A binder at this site had to meet two kinds of chemistry at once. Exposed aromatic and aliphatic side chains lay beside arginines, lysine and aspartates, so covering the greasy surface also meant accommodating the charges around it. The target was a polymerase nucleotidyl transferase domain-containing protein from Cyanophyceae.

Target sequence: MNINQLIQEKREEIIMIAAKHGASNLRIFGSVARGEADENSDLDLLIDYDSKKRSPWFPLRLIRELETLLGCKVDIVTEQGLKDRIKERVLQEAMRL

The starting design was a helical minibinder of 73 residues: RPKRLKEKQIEALEKLGFSAEAFEDLEDMAEGGKISPEAKKDIRDLLRYLKKHIDDEDILEEFAEFLEAILAQ

Predicted starting complex, target first:
Amino acid sequence: MNINQLIQEKREEIIMIAAKHGASNLRIFGSVARGEADENSDLDLLIDYDSKKRSPWFPLRLIRELETLLGCKVDIVTEQGLKDRIKERVLQEAMRL
Amino acid sequence: RPKRLKEKQIEALEKLGFSAEAFEDLEDMAEGGKISPEAKKDIRDLLRYLKKHIDDEDILEEFAEFLEAILAQ
């Protein structure tokens, strides 16, 4: 099962786990969004969060829980946390989960 | 031996979405001596995350020094 099929199969679980940690508006970017992912690729997620609802040590524990669910490396950033040099590309390629 | 996060480190954490509670936890760990295995895992995960998401090498080096000092306690 490729990463895109896994994400679709687990989509509701991913959204539920993210909401538990105060995150919403999940978007995929990076190699998965570009159709270039391989077995060593991270799942790169761009998110919004509610500062009053985020879990302790956000986003690290959210990352850990999603890695357990999906069995692959997961990375999470906010739009504010994106590095300047990649921000335009990420926002352009981002696909709503 | 740093026991407090510097202003630039705090700004970097806030930009990445970390809460003030995380800053306070880190400073408490730096002052409190021994830390639990779970806290050590959180610190190692934090260091990995910062290495990936911070471009400023001086800020990253200061973070690594701070976090490694906590782990060495």

Every structure here was predicted, and every binding outcome was inferred from those predictions without measurement. Each candidate was made by editing the incumbent, the best binder so far, and was compared with it.

## Candidate 1

D42M+L60M was predicted to bind more tightly than the starting design, and became the incumbent. In binder helix 3, D42 had touched target W57 and formed salt bridges with target R61 and R64. Methionine gave up the bridges and lay against target W57, L60 and R61, plausibly a useful gain in nonpolar contact. Binder position 60, in helix 4, had no lasting contact before or after, though its contribution could not be separated.

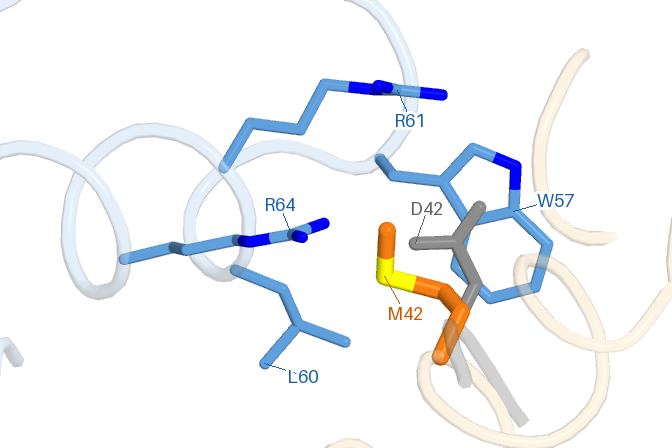
D42M beside target W57, L60, R61 and R64, with the old side chain gray, the new one orange and target residues blue. Each close-up shows one of several predicted models, with close polar atoms joined by dashes; only those that persist from model to model count as bonds in the text.

## Candidate 2

L46K+D55W placed far below the incumbent in predicted binding. Binder L46, in helix 3, had rested against target L60. Lysine added hydrogen bonds to the backbone of target P56 and F58, but brought a charge into nonpolar surroundings, where shedding water was probably costly. In the binder's loop, W55 lost the aspartate's salt bridge to target K83 and found no replacement. Either edit could have hurt.

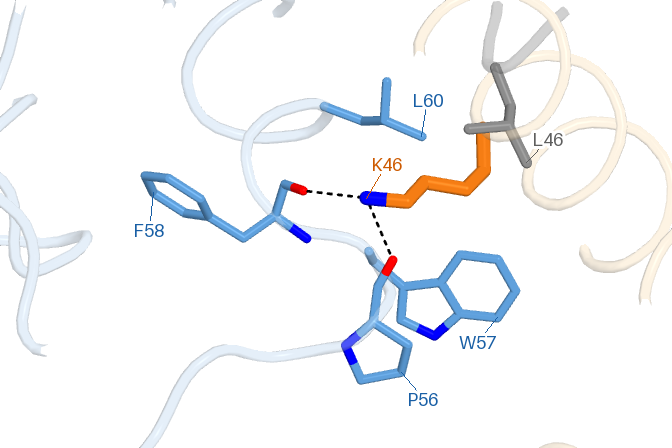
L46K among target P56, W57, F58 and L60.

## Candidate 3

K41Y+I54Q left a weaker predicted binder. Binder K41, in helix 3, had lain against target R64 despite their like charges. Tyrosine removed that repulsion but only grazed the arginine, while the loop edit I54Q lost a faint contact with target K83. Binder K15 also lost a backbone hydrogen bond to target T78. These small losses pointed to no single cause.

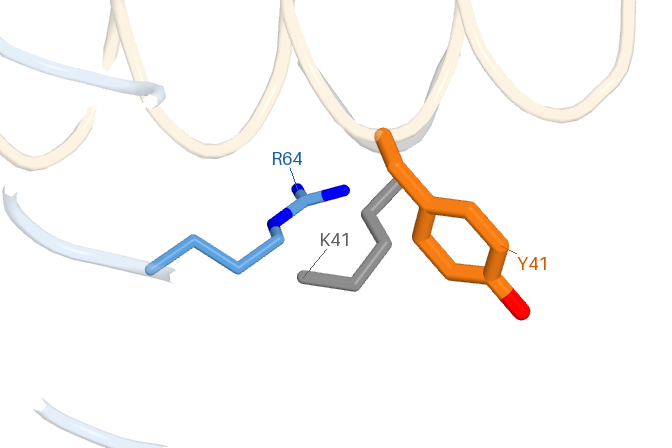
K41Y next to target R64.

## Candidate 4

With L16F+A22L+D55E+F66L, the modelled hold on the target was firmer, and all four edits were carried forward. In binder helix 2, leucine reached target W57, which alanine had hardly met. Binder M29 and I43 also engaged that ring as D25 left it, suggesting a more hydrophobic enclosure. Binder E55 still touched target K83 but shifted its salt bridge to target R85. Binder F16, in helix 1, kept the contact with target G81, and L66 stayed off the interface. No edit could be credited individually.

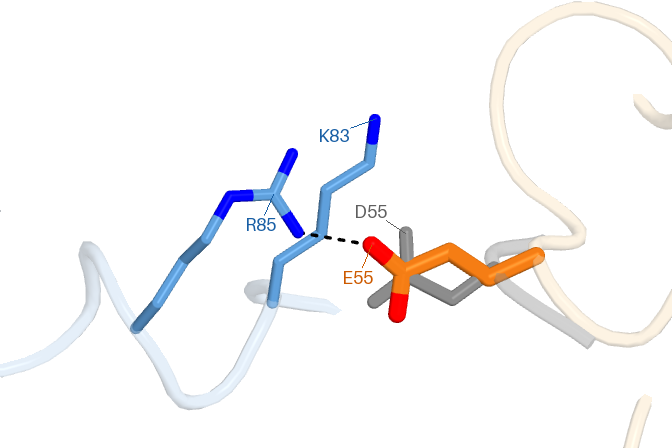
D55E with target K83 and R85.

## Candidate 5

The predicted affinity of E38D+I43T rose above the incumbent's, and both helix 3 edits were kept. The shorter acid preserved the salt bridge to target R61, while threonine largely withdrew from target W57. Nearby, binder L46 gained contact with that tryptophan, binder D45 met target L60, and binder M42 traded target L60 for R64. The smaller side chains may have let the helix settle differently, since their own contacts did not explain the gain.

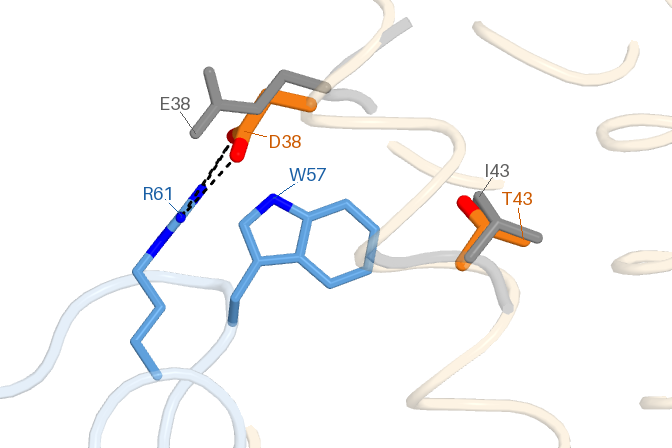
E38D+I43T with target W57 and R61.

## Candidate 6

F18Y+L22F was expected to bind far less tightly than the incumbent. From the loop after helix 1, binder F18 had nestled against target F58, P59 and L60, with a backbone hydrogen bond to target R54. Tyrosine kept the nonpolar contacts and reached target W57, but lost that bond. Binder F22 met the tryptophan as leucine had. Crowding or a poorly accommodated hydroxyl might have been responsible.

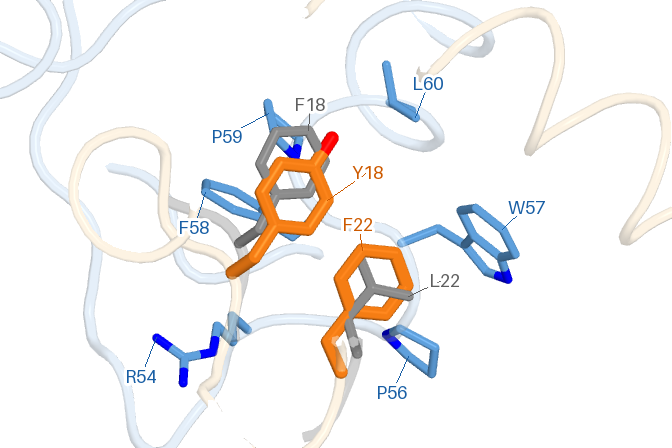
F18Y+L22F against target R54 and P56 through L60.

## Candidate 7

F18A+K52L fell below the incumbent in predicted binding. Alanine was too short to cover the target's nonpolar patch and only brushed target R54 and F58. In binder helix 3, K52 had formed salt bridges with target D42 and D75, which leucine could not replace. Hydrophobic contact and charge pairing were lost together, so their costs could not be separated.

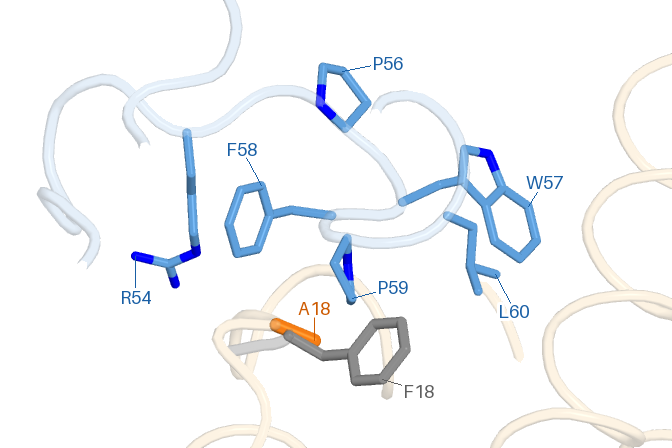
F18A facing target R54, F58, P59 and L60.

## Candidate 8

P2G+K3P left an equally good binder in the prediction, and the incumbent stayed. Both positions lay in the binder's N-terminal loop, without lasting target contact in either design. Glycine frees a backbone and proline restricts it, but that apparently mattered little here.

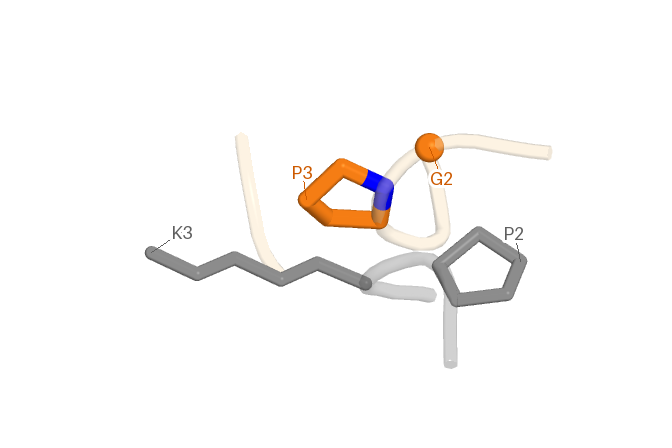
P2G+K3P, with no target residue close enough to be drawn.

## Candidate 9

With P2G+E24N, the computed hold was neither firmer nor looser, and neither edit was kept. Binder position 24 sat in helix 2 but, like position 2, did not engage the target. Replacing its acid with a neutral amide therefore broke no interface charge pair.

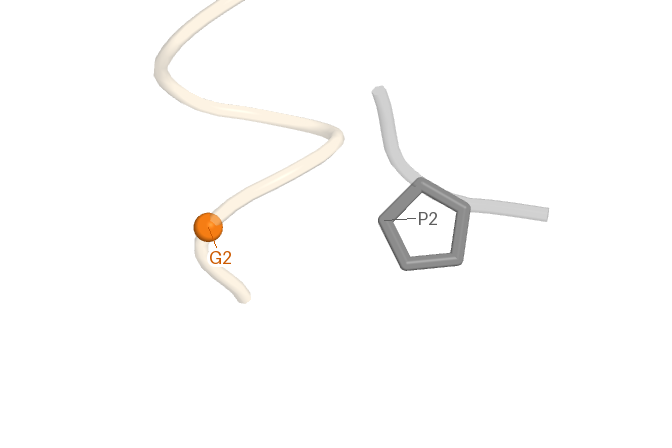
P2G, with the old binder laid onto the new pose and no target residue near enough to show.

## Candidate 10

The predicted affinity of Q9M+K41E stayed about level, leaving the incumbent in place. Binder position 9, in helix 1, remained off the interface. Glutamate at binder position 41 turned the like-charge encounter with target R64 into a salt bridge. The pair brought no evident benefit, perhaps because water competed for those charges.

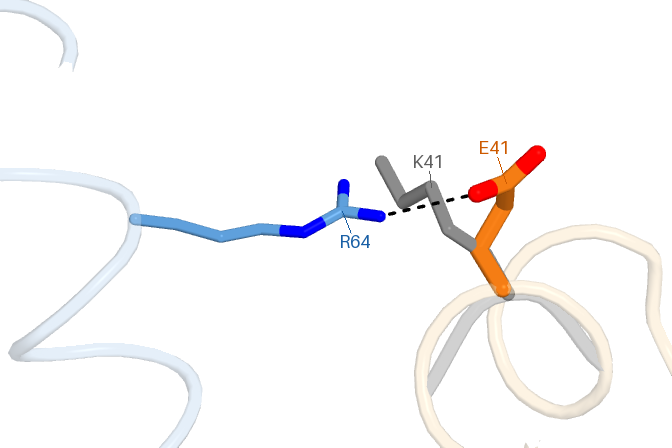
K41E beside target R64.

## Candidate 11

G17K+F18M+K52R+H53W was predicted to bind much less tightly than the incumbent. In the binder's loop, K17 reached target Y49, F58, T78 and Q80 but lost glycine's backbone hydrogen bond to target R54. Binder M18 retained only target P59 from the phenylalanine's partners. In helix 3, binder R52 added a salt bridge to target D44, and W53 kept histidine's hydrogen bond to target D75 while meeting target F29, V77 and L82. These additions may have been outweighed by disruption of the loop.

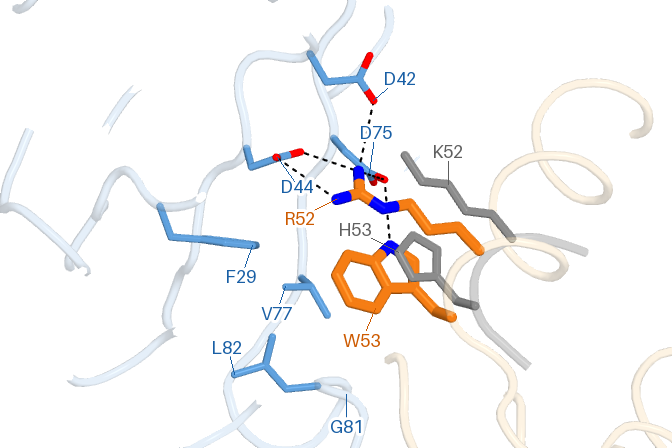
H53W+K52R among target F29, D42, D44, D75, V77 and L82.

## Candidate 12

F18Y+L22I+M29I+K52I landed far below the incumbent in modelled binding. Binder Y18 preserved the phenylalanine's contacts, including the bond to target R54, so losing that bond could not be a general explanation for tyrosine's results. In binder helix 2, I22 still met target W57 but I29 did not. Binder I52 forfeited the salt bridges to target D42 and D75, and binder D45 lost its bridge to target R64. Several losses may have combined.

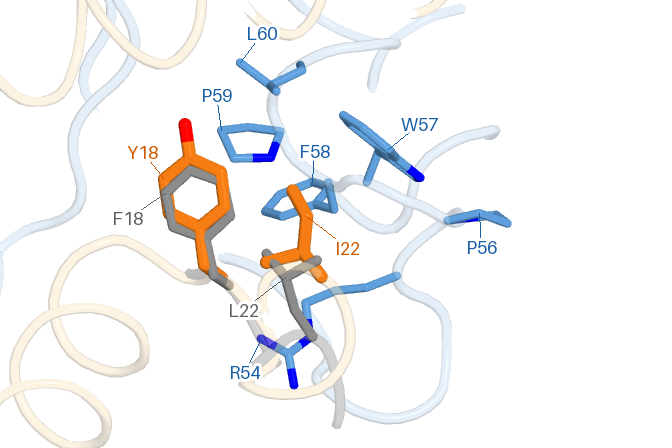
F18Y+L22I near target R54, W57, F58, P59 and L60.

## Candidate 13

S19A+K41L left predicted binding about unchanged, and the incumbent remained. Alanine in the binder's loop skimmed target R54 as serine had. Leucine at binder position 41 lay along target R64 without the like charge, though binder M42 lost contact with that arginine. Together with K41E, this suggested that charge at position 41 mattered little.

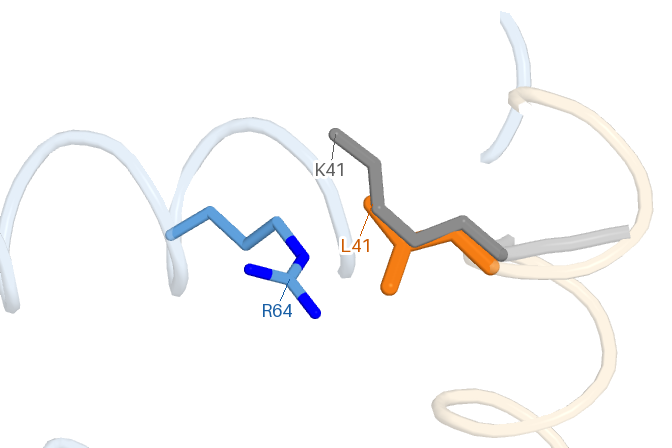
K41L alongside target R64.

## Candidate 14

With D25M+M42F+K52N+H53G, the predicted hold was far looser, and the binder could not be placed reliably, so its new contacts were unknown. Binder D25 had made no steady contact, M42 had spanned target W57, R61 and R64, and K52 and H53 had both engaged target D75. Removing that polar anchor while adding a rigid ring at position 42 might have upset the fit of helix 3.

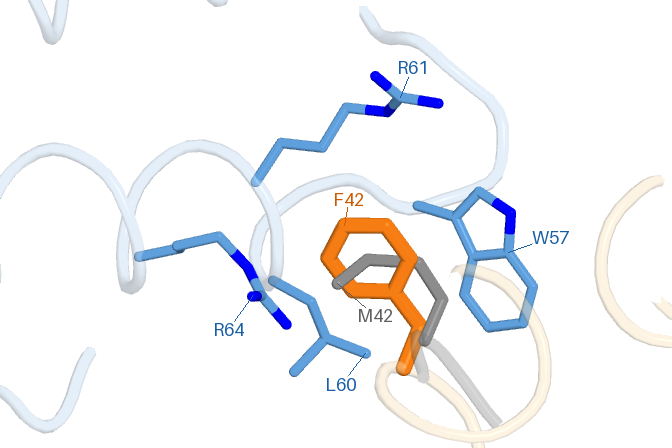
M42F with target W57, L60, R61 and R64.

## Candidate 15

The predicted affinity of F16Q+F18Y sank far below the incumbent's. Binder Q16 stayed against target G81 and added a hydrogen bond to its backbone. Binder Y18 kept the phenylalanine's partners and also reached target W57. The contacts did not explain the drop. Every F18Y candidate had fared much worse, suggesting that the hydroxyl suited this nonpolar patch poorly, but the edit was never tested alone.

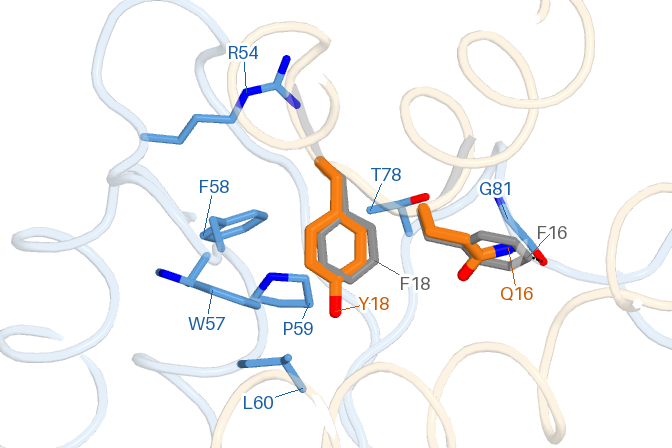
F18Y+F16Q with target R54, W57 through L60, T78 and G81.

## Candidate 16

S19E+M42Q was expected to bind about as well as the incumbent, and was not adopted. Binder E19 made fuller contact with target R54 than serine had. Binder Q42 kept target W57 and R61 but let go of R64. Position 42 thus seemed to accept a flexible, uncharged side chain even with a polar tip, unless E19 was offsetting a loss.

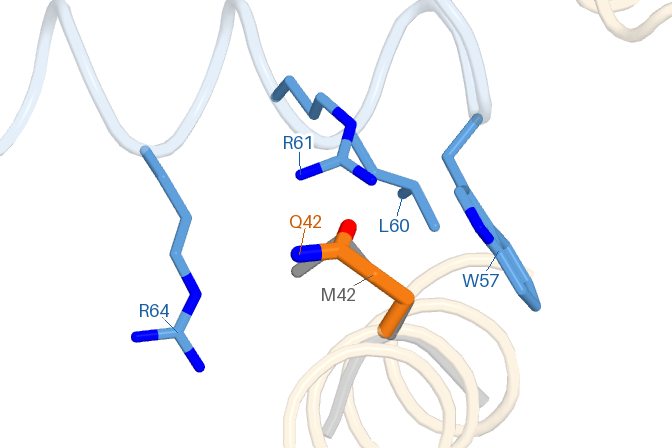
M42Q near target W57, L60, R61 and R64.

## What the predictions favored

The best design was candidate 5, which carried L16F+A22L+E38D+D42M+I43T+D55E+L60M+F66L. Its interface was confidently modelled, and it was predicted to bind far better than the starting design.

Final sequence: RPKRLKEKQIEALEKFGFSAELFEDLEDMAEGGKISPDAKKMTRDLLRYLKKHIEDEDIMEEFAELLEAILAQ

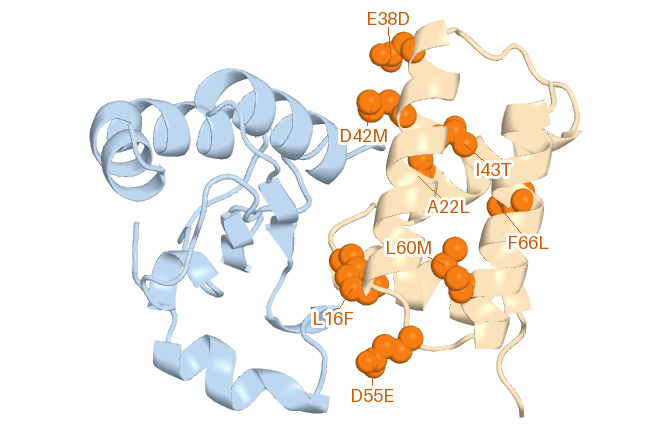
The whole final complex, with the target pale blue, the binder pale orange and side chains that differ from the start as orange spheres.

The predictions favored a hydrophobic center, with binder L22, L26, M29, M42 and L46 around target W57, and binder F18 against target F58, P59 and L60. Binder Y49, never edited, met target L60 and I63 and hydrogen bonded to the backbone of target I76. Binder K15, G17 and F18 supplied backbone hydrogen bonds.

Around this center, the favored design paired complementary polar groups. Binder D38 and D45 faced target R61 and R64, binder K52 bridged target D42 and D75, and binder H53 hydrogen bonded to target D75. Binder position 41 tolerated lysine, glutamate or leucine, and position 42 accepted methionine or glutamine.

Although these edits always came in combination, the predictions argued against replacing binder F18, especially with tyrosine, removing the positive charge at position 52, or introducing one at position 46. They favored keeping the nonpolar center and its polar anchors intact over simply adding contacts.